The surface that the binder covers on 30S ribosomal protein S13, here from an actinobacterial source (Actinomycetota), is largely helical and strongly basic, with a nonpolar strip running between its arginines and lysines. The protein belongs to the small ribosomal subunit. The structures and the effects on binding described here are all computed; none has been measured in an experiment.

Target sequence: MADTNPQLNLTPEQRQAALAKAAEVRRARKEMLDAVAAGTLSLAEVFDRDDDVAKRTKVKRLLMALPGVGKVRCQSLMEVAGIPENRRVGGLGKNQKAQLLDLTA

Starting binder sequence: SNLFKEYFVAELAEAKSVEEAYFIAEDFMEDAIVLLKLSELSEEEREEYEEMFRMLKRFKEELERRMAEEEAAAQ

Here is the predicted structure of the unmutated complex.
């Protein structure tokens, strides 16, 4: 039944738990991004969070949640701040965060 | 009983924009890759996740086209 290779395999039970956890994370991310879009959570506040929901969110997705920031403006902001396209919030440097806050003020 | 698909359909139903749907598809593609690499799957289960990945990829590409068309129309 649980004929698993610890290096390679999730059991069916572990797989379902991982799916449920991923769903919880996606729900929390949507709540965070909805708050950003509504103006009730600032970019600075997201940058100050230490939780995995905030840290694992792609910078592109966070910026595009801001009012008036679509794909073109998002690309421009990230180019100016020297941020690679697939960078996640938790991987931003202090200067990159400061630049994004200045550019979106 | 495909829980992965149930979560995808439920989350997609709440998307408010093409951009949000695109990011949902991206998230589920990443999850499918992880499940294919780390889960003990029967041949049938593996084929199911591989088919879901291919569907998500086509869907994401379609959404990219829609975003480009909307951007062009706004100019």
């Amino acid at each position: 039944m649980a004929d698993t290779n610890p290096q390679l395999n999730l059991t069916p039970e572990q797989r379902q738990a991982a799916l449920a956890k991923a769903a919880e994370v996606r729900r929390a991310r949507k709540e965070m991004l909805d708050a950003v879009a509504a103006g009730t959570l600032s970019l600075a506040e997201v940058f100050d969070r230490d939780d995995d929901v905030a840290k694992r969110t792609k910078v592109k997705r966070l910026l595009m949640a801001l009012p008036g920031v679509g794909k073109v403006r998002c690309q421009s902001l990230m180019e100016v701040a020297g941020i690679p396209e697939n960078r996640r919030v938790g991987g931003l440097g202090k200067n990159q965060k400061a630049q994004l806050l200045d550019l979106t003020a | 009983s495909n829980l992965f698909k149930e979560y995808f359909v439920a989350e997609l139903a709440e998307a408010k924009s093409v951009e949000e749907a695109y990011f949902i598809a991206e998230d589920f593609m990443e999850d499918a890759i992880v499940l294919l690499k780390l889960s003990e799957l029967s041949e049938e289960e593996r084929e199911e996740y591989e088919e879901m990945f291919r569907m998500l990829k086509r869907f994401k590409e379609e959404l990219e086209r829609r975003m480009a068309e909307e951007e062009a129309a706004a100019q």

The binder is a minibinder of three helices. In the starting model, Leu3, Phe4 and Tyr7 of helix 1 lie against the target's Leu19, and Tyr7 also reaches Ala20 and Ala23. Acidic residues face the basic ones: Glu11 and Asp31 pair with the target's Arg26, Glu20 with Lys30, Asp27 with Arg61, Glu26 and Glu30 with Lys58, and Glu45 with Arg15. Phe23 covers Lys60, Arg61 and Met64, while Leu38 and Glu40, where helix 2 gives way to a loop, meet Leu10 and Asn9. Each trial below edits the best design so far.

The first trial combines Glu11 to Leu in helix 1, Glu40 to Asp in the loop after helix 2, and Glu45 to Asp in helix 3. Glu11 pairs with the target's Arg26 and Glu45 with its Arg15, while Glu40 packs on Asn9 and shares a backbone hydrogen bond with Leu10. The complex formed with this triple variant is predicted to be much looser than with the starting design, which stays the best. The model places the variant without confidence, so no new contacts can be read. Leucine cannot form an ionic pair with Arg26, which may contribute, but the three edits are not separated.

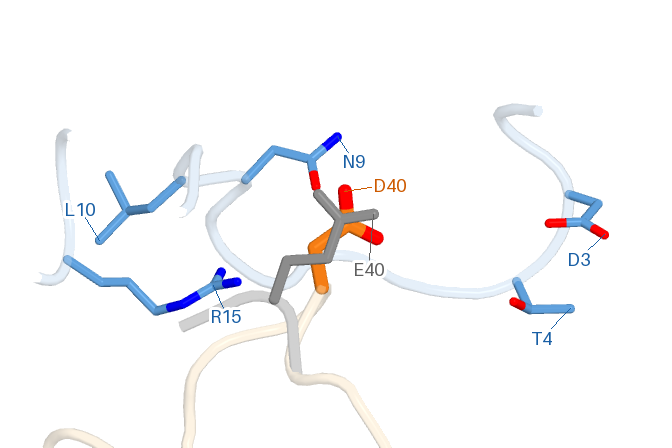
Close-up of Glu40 to Asp, with the old side chain gray, the new one orange, and the target's Asp3, Thr4, Asn9, Leu10 and Arg15 blue. Only one of the repeated predictions is pictured each time, with dashes for its possible hydrogen bonds; a bond that most other predictions lack is treated as absent in the text.

The next trial makes Glu40 to Gln, in the same loop, together with Phe59 to Leu in helix 3. Glu40 has the contacts just described; Phe59 has no steady contact with the target. The variant carrying both edits is predicted to bind the target far better, and it becomes the best design so far. Gln40 lies lightly against the target's Asn9, Leu10, Thr11, Pro12 and Arg15, and Leu59 still touches nothing there. Elsewhere Leu38 now packs on Leu8 and Arg15, and Asp27 pairs with Arg26 instead of Arg61, but Glu11 loses its pair with Arg26. These mixed changes do not clearly explain so large a gain, nor show which edit brings it.

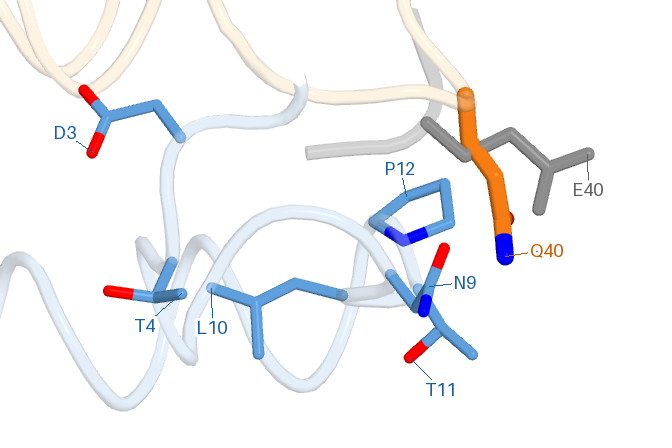
Close-up of Glu40 to Gln with the target's Asp3, Thr4, Asn9, Leu10, Thr11 and Pro12.

The third trial joins Glu11 to Met, Lys16 to Glu in the loop between helices 1 and 2, and Glu71 to Val near the end of helix 3. In the best design so far, Glu11 packs on the target's Arg26, Lys16 pairs with Asp34 though it lies near Lys30, and the side chain of Glu71 hydrogen-bonds to the backbone of Lys71 and Val72. The outcome of these edits for engagement of the target is a large predicted loss, and the best design is unchanged. Met11 packs on Arg26 and Lys30, and Val71 keeps only its packing on Val72. Glu16 now faces Asp34 with the same charge, so repulsion replacing attraction is one plausible cause among the three edits.

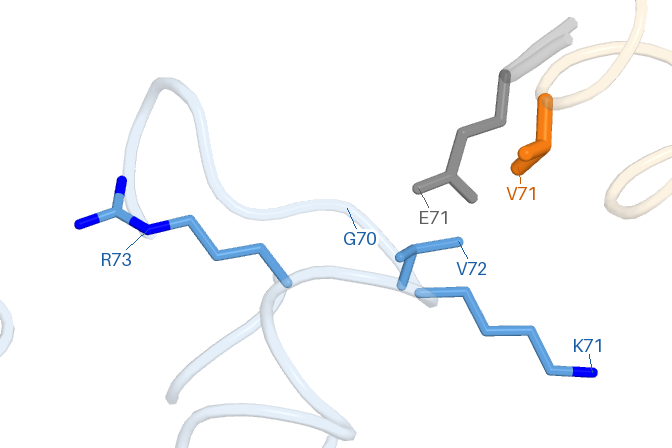
Close-up of Glu71 to Val with the target's Gly70, Lys71, Val72 and Arg73.

The fourth trial pairs Phe28 to Leu in helix 2 with Leu41 to Glu in the following loop. Phe28 packs on the target's Arg26, and Leu41 touches Arg15 lightly. Together the edits likely disfavor complex formation strongly, and the best design stays as it was. Leu28 makes only slight contact with Arg26, while Glu41 packs on Pro6. Tyr7 and Glu11 gain polar contacts with Arg26, but Leu35 leaves Arg15 and Leu38 leaves Leu8. The smaller side chain at position 28 probably covers Arg26 less well, though the edit at 41 may matter as much.

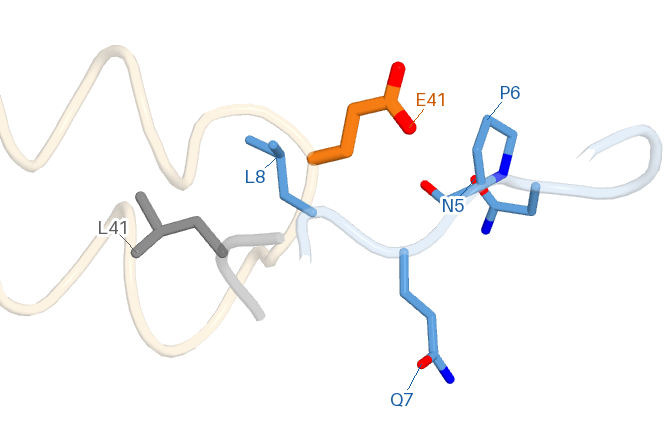
Close-up of Leu41 to Glu, the old binder laid onto the new pose, with the target's Asn5, Pro6, Gln7 and Leu8.

Trial five changes two acids of helix 2, Glu26 to Arg and Glu30 to Ser. Both pair with the target's Lys58, and Glu30 also pairs with Arg88. The complex formed with this variant is expected to be much looser than with the best design so far, which is kept. Arg26 sits near Lys58 and Ser30 has no steady contact. A likely reason is charge: one attraction becomes a repulsion and another disappears.

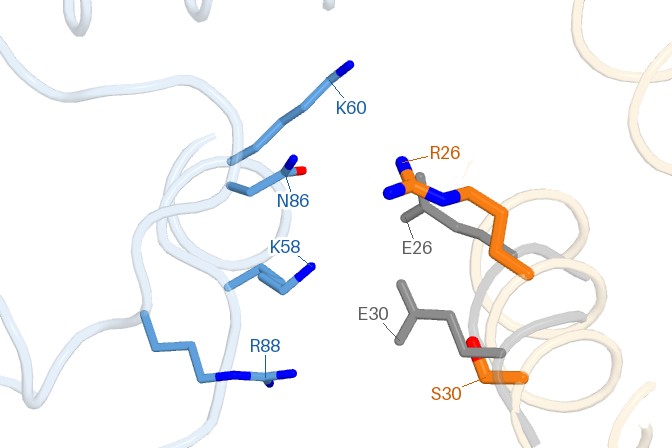
Close-up of Glu26 to Arg and Glu30 to Ser with the target's Lys58, Lys60, Asn86 and Arg88.

Trial six carries Tyr7 to Met in helix 1 and Phe28 to His in helix 2. Tyr7 packs on the target's Leu19, Ala20 and Ala23, and Phe28 on Arg26. This variant is predicted to bind the target far worse, and the best design stands. Met7 keeps Leu19 and Ala23 but not Ala20, and His28 touches Arg26 only lightly. New ionic pairs, Glu11 with Arg26 and Asp27 with Arg61, do not make up the difference. As with leucine at 28, reduced cover of Arg26 may be part of the cause.

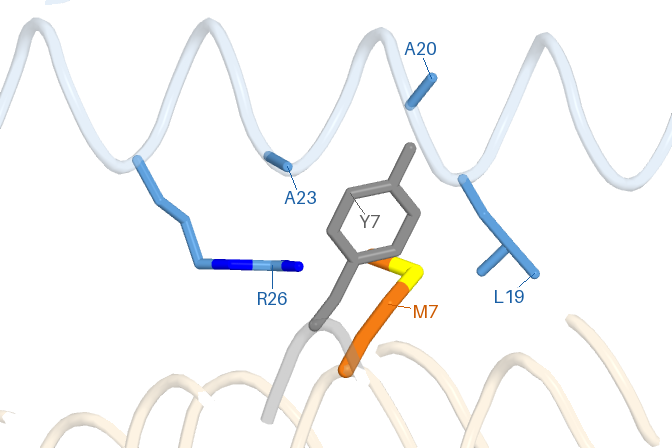
Close-up of Tyr7 to Met with the target's Leu19, Ala20, Ala23 and Arg26.

Trial seven combines Glu30 to Leu in helix 2 with Glu45 to Lys in helix 3. Glu30 pairs with the target's Lys58 and Arg88, and Glu45 with Arg15. The outcome for engagement of the target is again a large predicted loss, and the edits are not carried forward. Neither new side chain has a steady contact, and Leu38 no longer packs on Leu10 or Arg15. The loss of opposite charges facing these basic residues probably contributes.

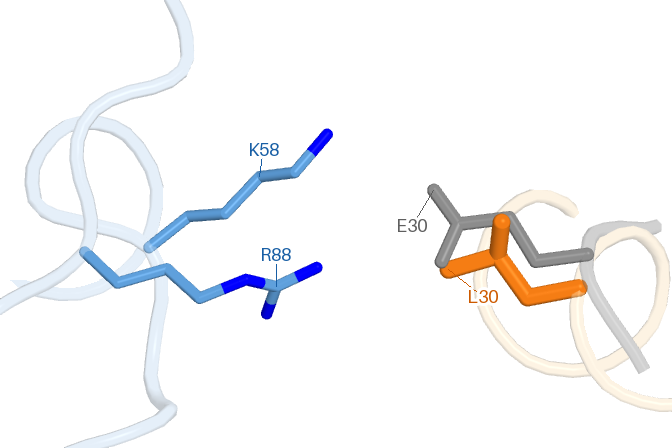
Close-up of Glu30 to Leu with the target's Lys58 and Arg88.

In trial eight the edits are Leu3 to Tyr, near the start of helix 1, and Glu26 to Val in helix 2. Leu3 packs on the target's Gln16 and Leu19, and Glu26 pairs with Lys58. The combination likely disfavors complex formation by a wide margin, so the best design does not change. Tyr3 keeps Gln16 but loses Leu19, Val26 only grazes Lys58, and Tyr49 loses a hydrogen bond to Arg15. Valine has no charge to offer Lys58, a plausible part of the loss.

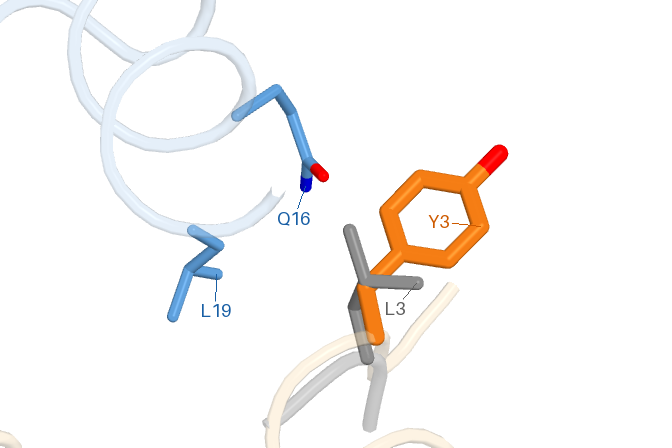
Close-up of Leu3 to Tyr with the target's Gln16 and Leu19.

Trial nine places two lysines, Glu26 to Lys in helix 2 and Leu41 to Lys in the loop. Glu26 pairs with the target's Lys58, and Leu41 lightly touches Arg15. The complex with this variant is predicted to be much looser than with the best design so far, which remains in place. Lys26 has no steady contact, Lys41 packs on Asn9, and Phe23 loses Lys60. Adding positive charge beside an already basic surface is a likely handicap.

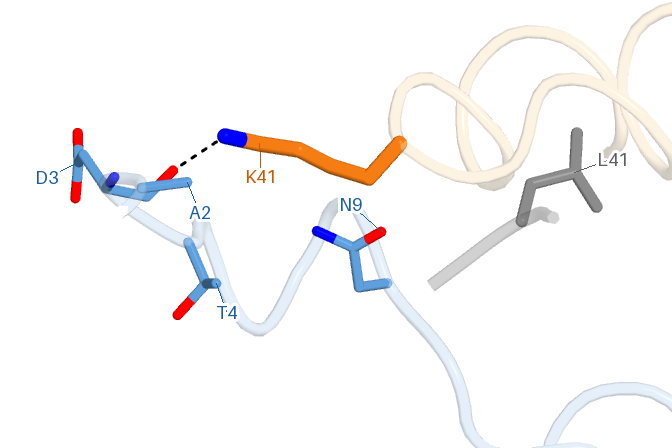
Close-up of Leu41 to Lys, the old binder laid onto the new pose, with the target's Ala2, Asp3, Thr4 and Asn9.

Trial ten makes three edits in helix 2: Ala21 to Lys, Asp31 to Gln and Leu38 to Tyr. Ala21 has no steady contact, Asp31 pairs with the target's Arg26, and Leu38 packs on Leu8, Leu10 and Arg15. This variant is predicted to bind the target plainly better, and it becomes the best design so far. Lys21 still has no steady contact. Gln31 hydrogen-bonds to Arg26 and packs on Leu19, while Tyr38 packs on Leu8 and shares a backbone hydrogen bond with Leu10. Glu11 pairs with Arg26 again, and Asp27 now pairs with Arg61. Glutamine can combine polar and nonpolar contact, which may help at 31, but no single edit can be credited.

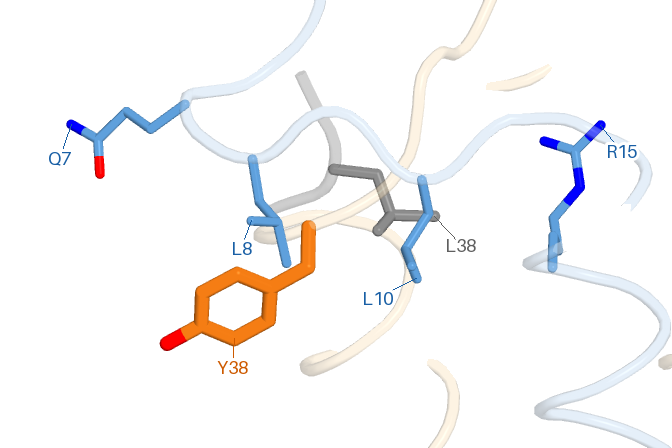
Close-up of Leu38 to Tyr with the target's Gln7, Leu8, Leu10 and Arg15.

Trial eleven introduces two side-chain amides, Tyr7 to Gln in helix 1 and Glu19 to Asn at the start of helix 2. Tyr7 packs on the target's Leu19, Ala20 and Ala23, and Glu19 on Met64. The outcome for engagement of the target is a plain predicted improvement, and both edits are carried forward. Gln7 packs on Leu19 and hydrogen-bonds to its backbone and to Arg26; Asn19 packs on Met64 and hydrogen-bonds to the backbone of Met64 and Val69. Lys16 pairs with Asp34 as well, although Glu26 and Glu30 lose their pairs with Lys58. The new hydrogen bonds probably outweigh the lost contacts, without showing which edit matters more.

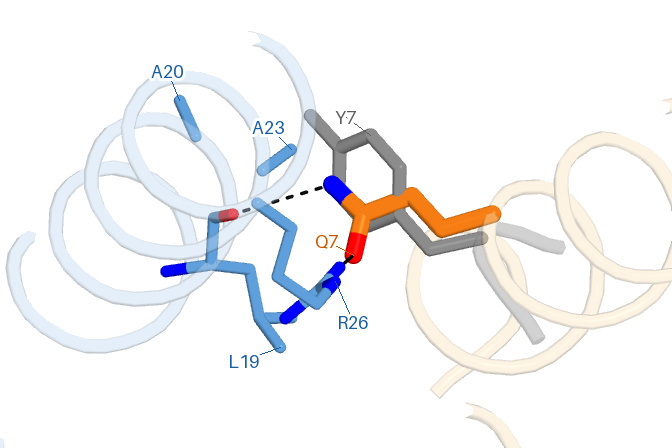
Close-up of Tyr7 to Gln with the target's Leu19, Ala20, Ala23 and Arg26.

Trial twelve joins Glu11 to Val in helix 1 and Phe23 to Glu in helix 2. Glu11 packs on and pairs with the target's Arg26, and Phe23 packs on Lys60, Arg61 and Met64. The two edits likely disfavor complex formation strongly, and the best design is retained. Val11 barely meets Arg26 and Glu23 packs only on Arg61, even as Glu26 and Glu30 pair with Lys58 again. The loss of phenylalanine's broad nonpolar surface is a plausible contributor, alongside the lost charge at 11.

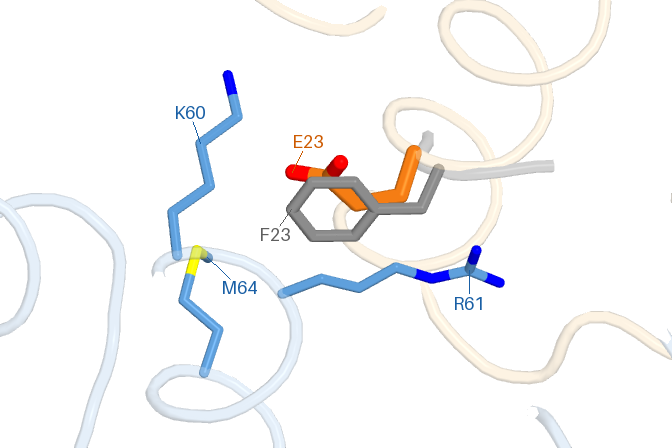
Close-up of Phe23 to Glu with the target's Lys60, Arg61 and Met64.

Trial thirteen edits Gln7 to Glu in helix 1 and, in helix 2, Asp27 to Arg and Glu30 to Pro. Gln7 has the contacts gained in trial eleven, Asp27 pairs with the target's Arg61 and packs on Arg26, and Glu30 lightly touches Lys58. The complex with this variant is predicted to be much looser than with the best design so far, which is kept. The binder is not placed confidently, so its contacts remain unknown. Arginine at 27 would bring positive charge towards two arginines, one possible reason among three edits.

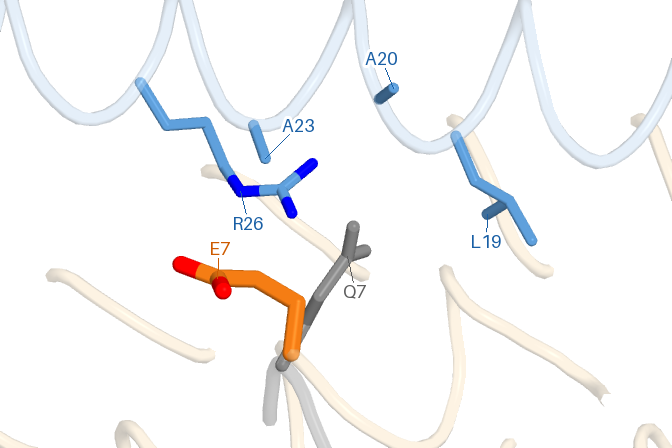
Close-up of Gln7 to Glu, the variant laid onto the earlier design's pose, with the target's Leu19, Ala20, Ala23 and Arg26.

Trial fourteen makes Glu14 to Gly, late in helix 1, and Glu26 to Leu in helix 2. Glu14 hydrogen-bonds to the target's Lys30 through its backbone, and Glu26 now has no steady contact. The variant is predicted to bind the target about equally well, and the best design is left as it is. Gly14 keeps the bond to Lys30 and Leu26 remains without contact, though Tyr38 loses a backbone hydrogen bond with Asn9. The result fits an interface that uses neither original side chain directly.

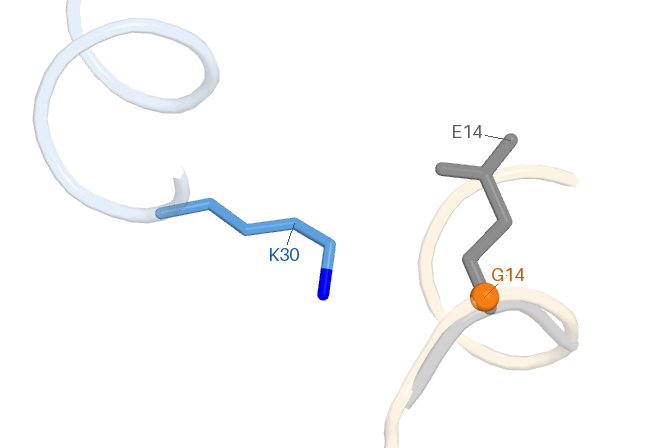
Close-up of Glu14 to Gly with the target's Lys30.

Trial fifteen combines Gln7 to Leu in helix 1 with Glu30 to Ala in helix 2. Gln7 packs on the target's Leu19 and hydrogen-bonds to its backbone and to Arg26, while Glu30 just touches Lys58. The outcome for engagement of the target is predicted to be essentially no change, and the edits are not adopted. Leu7 packs on Leu19 and Ala23, Ala30 has no steady contact, and Leu35 gains packing on Leu19. Added nonpolar contact may offset the lost hydrogen bonds.

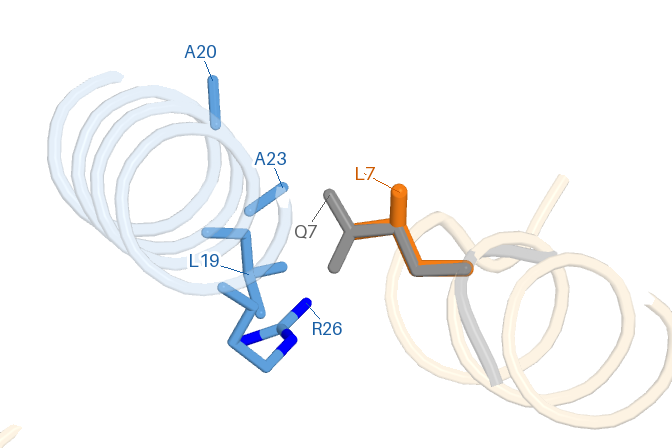
Close-up of Gln7 to Leu with the target's Leu19, Ala20, Ala23 and Arg26.

Trial sixteen changes Lys5 to Ala in helix 1 and Ala32 to Ile in helix 2, neither of which has a steady contact with the target. The pair likely leaves complex formation unaffected, and the best design stays the same. The new side chains also make no steady contact. Leu3 loses Gln16 and Leu19, and Gln7 its bond to the Leu19 backbone, while Leu35 gains Leu19. The small effect is consistent with both edits lying away from the target.

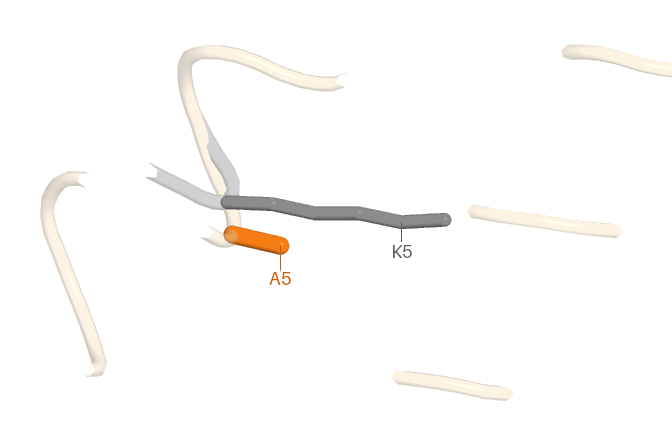
Close-up of Lys5 to Ala, with no target residue close enough to be drawn.

The best design overall is therefore the one from trial eleven, predicted to bind far better than the start. It carries Tyr7 to Gln, Glu19 to Asn, Ala21 to Lys, Asp31 to Gln, Leu38 to Tyr, Glu40 to Gln and Phe59 to Leu.

Final binder sequence: SNLFKEQFVAELAEAKSVNEKYFIAEDFMEQAIVLLKYSQLSEEEREEYEEMFRMLKRLKEELERRMAEEEAAAQ

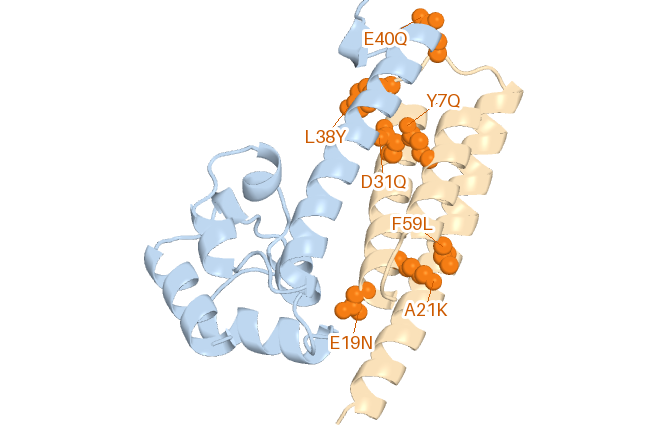
The whole final complex, with the target pale blue, the binder pale orange, and the side chains that differ from the start shown as orange spheres.

What this target wants from a binder, as far as the predictions go, is a nonpolar core framed by acids and a few well-placed amides. They favor phenylalanine at 23, over Lys60, Arg61 and Met64, and at 28, over Arg26; every replacement tried there accompanies a large loss, though always beside another edit. Leucine at 3 meets Leu19, and the one alternative tried, tyrosine, loses that contact.

Acids suit the basic rim: Glu11 towards Arg26, Asp27 towards Arg61 and Glu45 towards Arg15. The evidence at 26 and 30 depends on context. Replacing these glutamates goes with large losses while they pair with Lys58, but Glu26 to Leu and Glu30 to Ala, each with a partner edit, change little once those pairs are gone. Lys16 is best left positive, facing Asp34.

Amides appear in the designs predicted to improve, at 7, 19, 31 and 40, with tyrosine at 38, but always in combinations that leave their separate worth open. Position 7 also seems to accept leucine. The predictions advise against positive charge at 26, negative charge at 16, and shrinking the aromatic residues at 23 and 28.